Scientist: The target is a Tir chaperone (CesT) family protein from Comamonadaceae: MRQLEQVLAEFGRDIGLQGLEPGASGDVQLRLASGALLGASMQGEEVVLHYAEPVQFDTARLVFKGMQRVAQSETAADPVQIGWRQTAQGEWLVAGTRLPLERLNAREVHRLGGHLQTWLAQLR

The starting nanobody, numbered sequentially, is: QVQLVESGGGLVQTGGSLRLSCAASGRTSSTNAMGWFRQAPGKEREFVSSINWILGRTFYANSVKGRFTISRDNAKNTVYLQMNSLKAEDTAVYYCAASDFLPPKGLRPEDVAYWGQGTQVTVSS

Predicted complex (target, then binder):
Amino acid sequence: MRQLEQVLAEFGRDIGLQGLEPGASGDVQLRLASGALLGASMQGEEVVLHYAEPVQFDTARLVFKGMQRVAQSETAADPVQIGWRQTAQGEWLVAGTRLPLERLNAREVHRLGGHLQTWLAQLR
Amino acid sequence: QVQLVESGGGLVQTGGSLRLSCAASGRTSSTNAMGWFRQAPGKEREFVSSINWILGRTFYANSVKGRFTISRDNAKNTVYLQMNSLKAEDTAVYYCAASDFLPPKGLRPEDVAYWGQGTQVTVSS
């Protein structure tokens, strides 16, 4: 089913964006005006929503700081996982969170997307 | 996507050693952590060991600490599990696993984005 694509497309329209594109991991994503990427992929029966920001410097320090924060907040309501990616466009710091597919809608993308953005911003 | 191919399983006697390999191919720039789980018949898949790629941290289940060693070869995108002092209780199908994220306390099954097909390890007397 193309539910991920439909929900992300709806979210994109809500914020004035169009055009889903393939993500680095074969998922689907939106490119935000800031240059960040908001994407979704399936993992079993769950959706992983992920938010990626470009990183110019200090990748190892930011990743370490993020992992410390993840360890301290594993029991939080919307637990965040941190990762990194290297693409042709450079390095990215990635935050992700999981939700059941049946709870995926544009409102949840708004809420969790903002959560991930704020979460990463607090590492800098 | 990422494909994981295990090798090195087989039959070995108690006290023996075996080395498992797992090669990752495809879009390997997304592999943040790799590791091994195992599953004996009638039991749940259980964590064995994992290694984080960018920071190099390693994690082990208590049942294998001191006997198993995880390592990696970044050039080949391959992780290895050196299994020494093998016991009958180590008999299981061993699965390679990979995550798109860096777990602070080793991989959990729910964090795994990619699974290998598994390789049988049988430890006999």

Colleague: All structures and outcomes here come from a prediction model rather than measurement, so real binding may differ.

Scientist: What do F101W and K105R do in the binder's CDR3?

Colleague: That mutant is inferior by the score. Originally, binder Phe101 rests on the target's strands at Val48, Gln81, Ile82 and Gly96, while Lys105 forms a salt bridge with target Glu74. With both enlarged, the binder cannot be placed reliably.

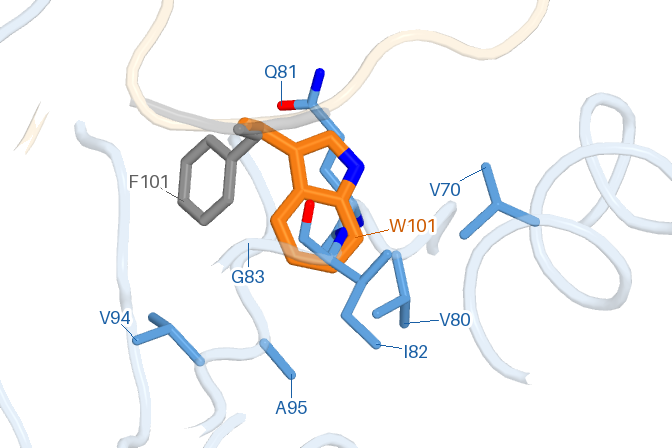
F101W is overlaid on the earlier pose near target Gln81 and Ile82, with the old side chain gray, the new orange and the target blue. Dashes in these pictures mark polar contacts in a single prediction; only those that persist from model to model count as bonds in the text.

Scientist: And R27L in CDR1, with F101V, L102H and D111F in CDR3?

Colleague: It is inferior by the score, with uncertain placement. The swaps shrink binder Phe101, make Leu102 polar where it meets target Met67, and remove the Asp111 charge that pairs with target Arg98. Any could matter, as could replacing Arg27, which hydrogen-bonds to the target's Ala24 backbone.

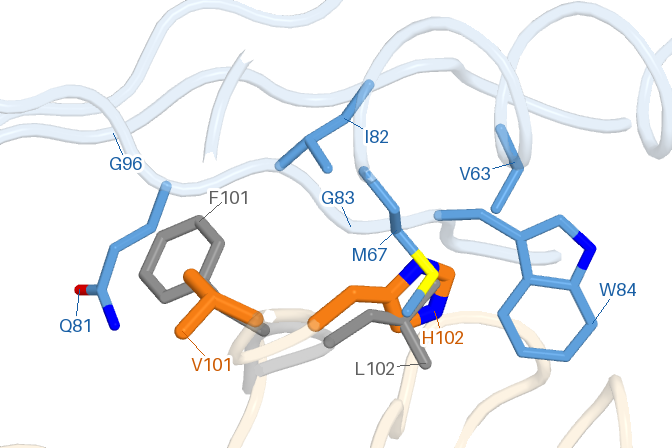
F101V and L102H are overlaid on the earlier pose near target Met67, Ile82 and Gly96.

Scientist: How about N52W in CDR2, plus P104M, K105G and A113N in CDR3?

Colleague: By the score, this is inferior. Binder Asn52 and Ala113 only graze the target, but Pro104 lies against its helical Val70 and Ala71, and glycine cannot keep the salt bridge to its Glu74. No dependable arrangement emerges to show new contacts.

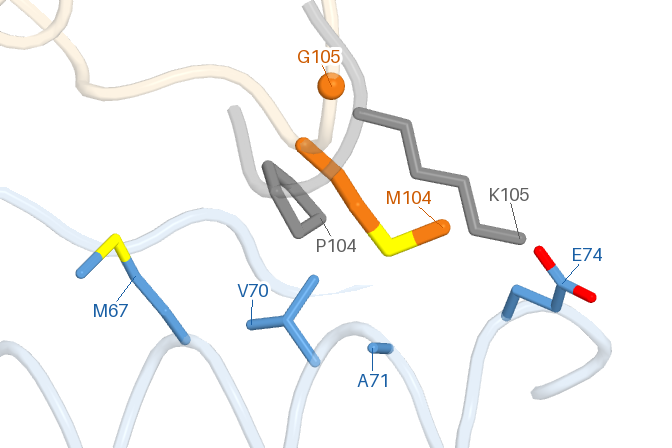
P104M and K105G appear beside target Val70, Ala71 and Glu74.

Scientist: What does F101W do alone?

Colleague: It is inferior by the score, so the starting design remains the parent sequence. The larger ring may not fit against the target's strands in this setting, though its position is too uncertain to tell.

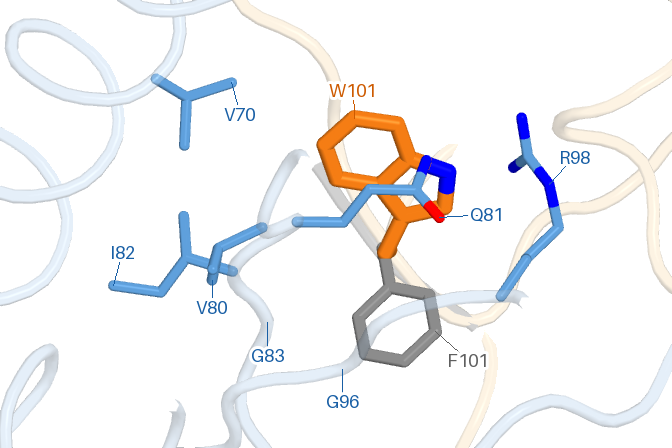
F101W is overlaid on the earlier pose near target Gln81, Ile82 and Gly96.

Scientist: What about F101W with R27H and S30T in CDR1 and I54V in CDR2?

Colleague: This mutant is superior by the score and becomes the parent sequence. Binder Trp101 keeps the phenylalanine's contacts and adds target His50, Gly83, Val94 and Ala95. Thr30 retains the hydrogen bond to target Ser25 and also meets Arg85, while Val54 touches target Val63 as well as Trp84. His27 still bonds to target Ala24. Elsewhere, binder Asn32 and Asp100 gain hydrogen bonds to target Arg85, and Gln1 loses its bond to target Ser25. Since tryptophan alone is unfavorable, its companions may let the broad ring settle, but no single swap earns the credit.

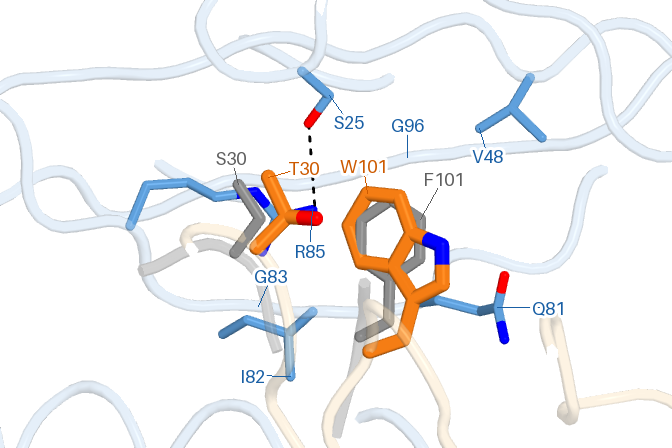
F101W and S30T appear with target Ser25, Val48, Ile82 and Arg85.

Scientist: What happens with N32S, V54L, D100G and P104R, across all three loops?

Colleague: The result is far inferior by the score, with no trustworthy placement. In the parent sequence, Asn32 hydrogen-bonds to target Trp84 and Arg85, which a shorter serine may not reach. Arginine also brings charge to where binder Pro104 meets the target's nonpolar Met67, Val70 and Ala71. The other two swaps could contribute too.

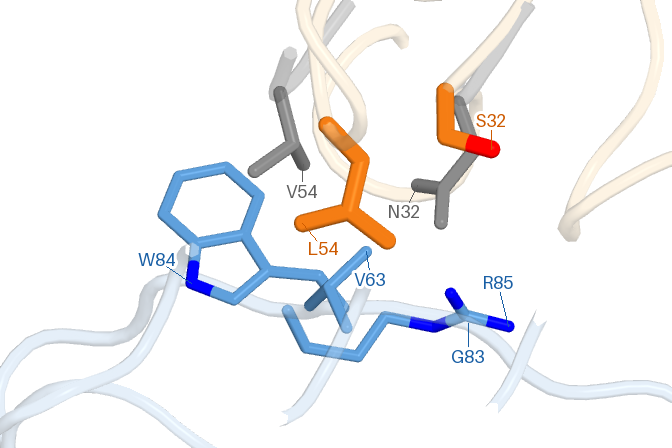
V54L and N32S are overlaid on the earlier pose near target Val63, Trp84 and Arg85.

Scientist: And P104M by itself?

Colleague: That is inferior by the score. Methionine keeps contact with target Met67 and Ala71 but loses Val70, and binder Asn32 loses its bond to target Arg85. Proline's compact, rigid ring probably shapes CDR3 to suit this helix.

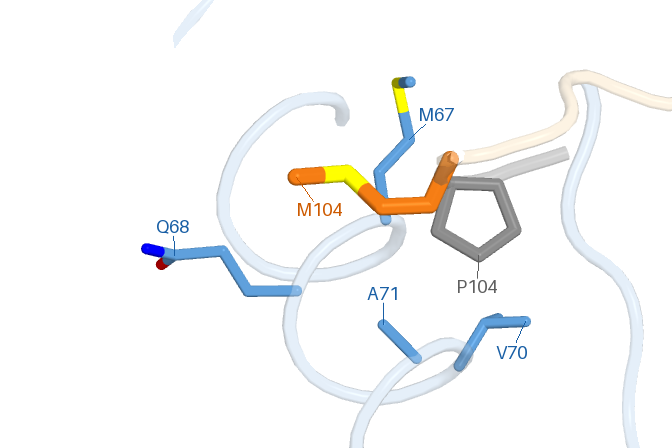
P104M appears beside target Met67, Val70 and Ala71.

Scientist: How do L55F in CDR2 and D100I in CDR3 fare?

Colleague: By the score, the pair is inferior. Binder Leu55 nestles among target Ala60, Val63, Phe64 and Met67, whereas phenylalanine reaches only Ala60, suggesting that shape matters as well as hydrophobicity. Ile100 merely brushes target Gly83, and the hydrogen bonds from binder positions 100 and 32 to target Arg85 disappear.

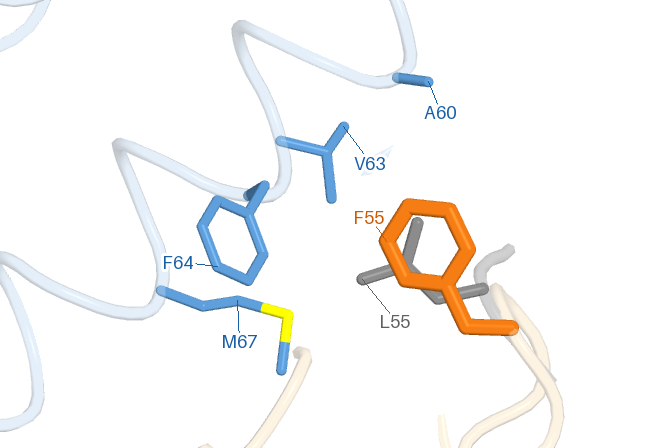
L55F appears with target Ala60, Val63, Phe64 and Met67.

Scientist: What about W101G?

Colleague: It is far inferior by the score. Glycine removes the entire ring that spreads over the target's strands, and the binder has no clear docking position. That suggests Trp101 is a central anchor.

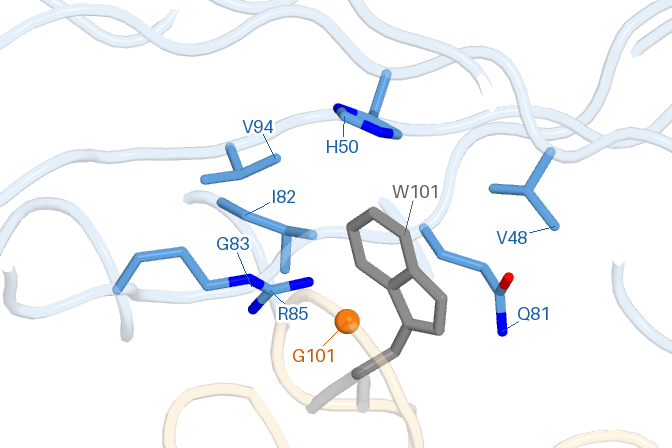
W101G is overlaid on the earlier pose near target Val48, His50, Ile82 and Val94.

Scientist: And N52T in CDR2 with K105R in CDR3?

Colleague: This mutant is superior by the score, and both swaps enter the parent sequence. Binder Lys105 has no consistent contact by this stage, whereas arginine touches target Ala71 and forms a salt bridge with Glu74. Thr52, like the asparagine, only skims target Met67. Arginine's reach is thus the likelier explanation, though it is not isolated. The gain comes despite binder Asn32, Leu55 and Asp111 losing their links to target Arg85, Met67 and Arg98, respectively.

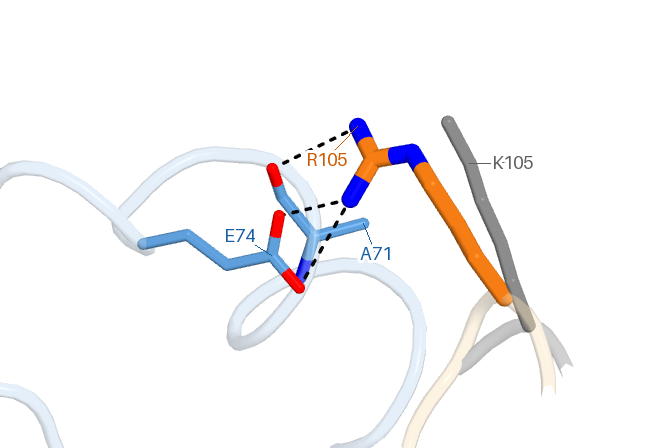
K105R appears beside target Ala71 and Glu74.

Scientist: What comes of T30S, N32Q, V54N and D100N?

Colleague: Together they are far inferior by the score. Binder Gln32 preserves the bond to the target's Trp84 backbone, but Ser30 hardly reaches target Arg85, and Asn100 loses the backbone hydrogen bond to it. Polar Asn54 gives up valine's snug contact with target Val63 and Trp84, and neighboring binder Leu55 leaves the helix. CDR2 may need a nonpolar patch to stay seated.

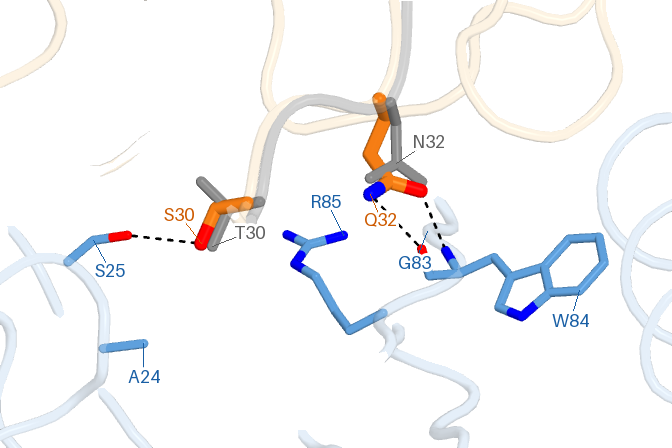
N32Q and T30S appear with target Ser25, Trp84 and Arg85.

Scientist: What does R57L do in CDR2?

Colleague: By the score it is superior, and it joins the parent sequence. Binder Arg57 only grazes target Phe64 and Met67, while leucine settles against Met67, plausibly because this greasy helix face prefers an uncharged partner. Binder Asn32 regains its bond to target Arg85 and Leu102 reaches target Val63, though Arg105 no longer packs against target Ala71.

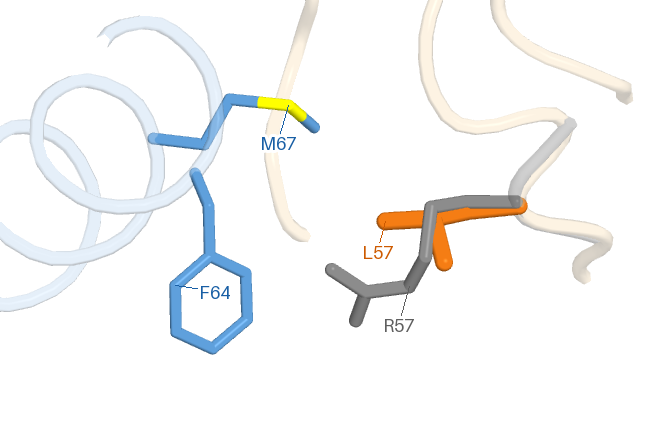
R57L appears beside target Phe64 and Met67.

Scientist: How about H27F, T30G and N32P in CDR1, with L57E?

Colleague: That mutant is far inferior by the score, and its placement is unresolved. Binder His27 makes little contact, but glycine removes the Thr30 side chain from target Arg85, and proline cannot reproduce Asn32's hydrogen bonding. Glutamate also puts charge beside target Met67. These possible costs cannot be separated.

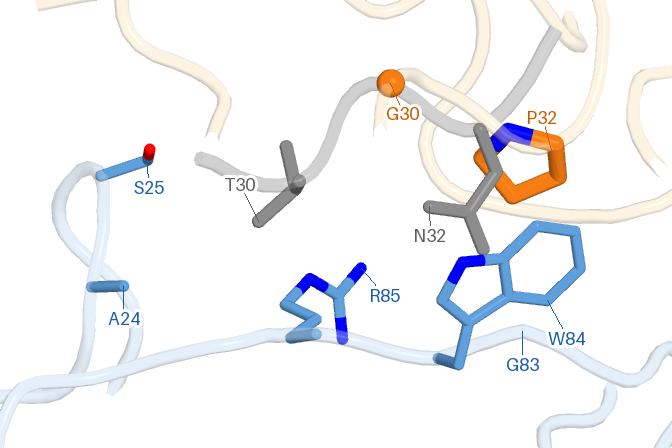
N32P and T30G appear with target Gly83, Trp84 and Arg85.

Scientist: And R105E in CDR3?

Colleague: This single swap is far inferior by the score. Binder Arg105 pairs with target Glu74 and hydrogen-bonds to the target's Ala71 backbone. Glutamate does neither and probably repels Glu74. Binder Asn32 and Pro104 also lose contacts, and renewed contact between Trp101 and target Val48 and His50 does not compensate.

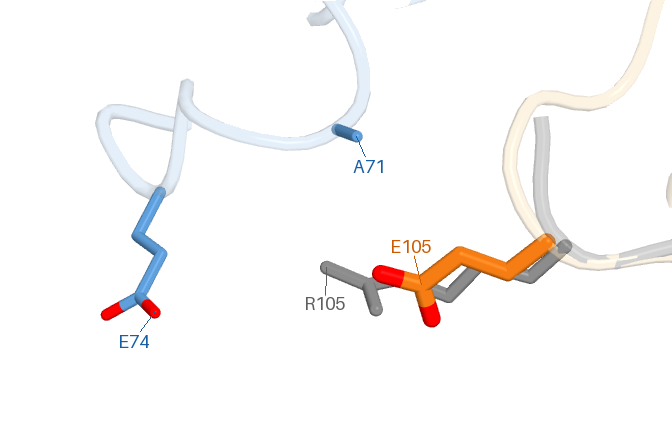
R105E appears beside target Ala71 and Glu74.

Scientist: What about H27R, V54I, L55I and W101Y?

Colleague: The combination is far inferior by the score, with no reliable arrangement. Two swaps restore starting residues, isoleucine changes the branching where binder Leu55 meets the target's helix, and tyrosine offers the strands a smaller ring with a hydroxyl. Even conservative swaps seem able to upset the fit when combined.

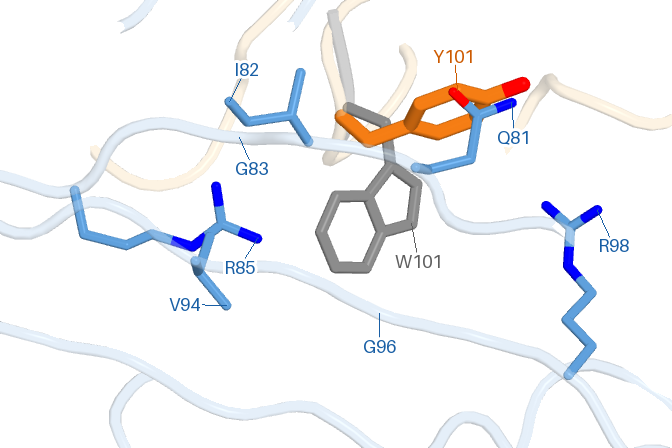
W101Y is overlaid on the earlier pose near target Gln81, Ile82, Val94 and Gly96.

Scientist: Which design is best overall?

Colleague: It carries R27H, S30T, N52T, I54V, R57L, F101W and K105R, and is far superior to the start by the score, with a confidently predicted interface. Its sequence is: QVQLVESGGGLVQTGGSLRLSCAASGHTSTTNAMGWFRQAPGKEREFVSSITWVLGLTFYANSVKGRFTISRDNAKNTVYLQMNSLKAEDTAVYYCAASDWLPPRGLRPEDVAYWGQGTQVTVSS

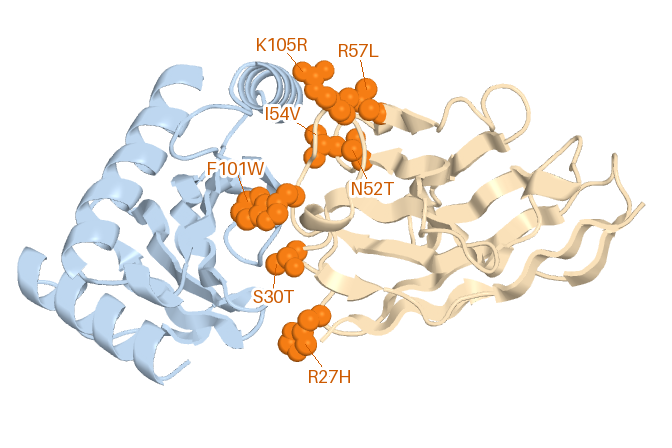
The whole complex shows the target in pale blue and the binder in pale orange, with side chains changed from the start as orange spheres.

Scientist: So what does this target want from a binder?

Colleague: The predictions favor a hydrophobic center. Binder Trp101 covers the target's strands, although it helps only alongside the swaps at 27, 30 and 54, and Leu102 pairs backbone to backbone with target Ile82. Nonpolar Val54, Leu55, Leu57 and Pro104 on the binder line the target's helical face from Ala60 to Ala71.

Around that center, they favor binder Arg105 opposite target Glu74, Asn32 bonding to target Trp84 and Arg85, and Thr30 and Asp100 beside that same arginine. Binder Glu110 adds backbone hydrogen bonds to target Gln43 and Arg98, but is never varied.

Single swaps argue against glycine at 101, methionine at 104 and negative charge at 105. Combined swaps suggest, less firmly, avoiding polar residues at 54 and 57, reshaping Leu55, or disturbing the hydrogen bonds around target Arg85.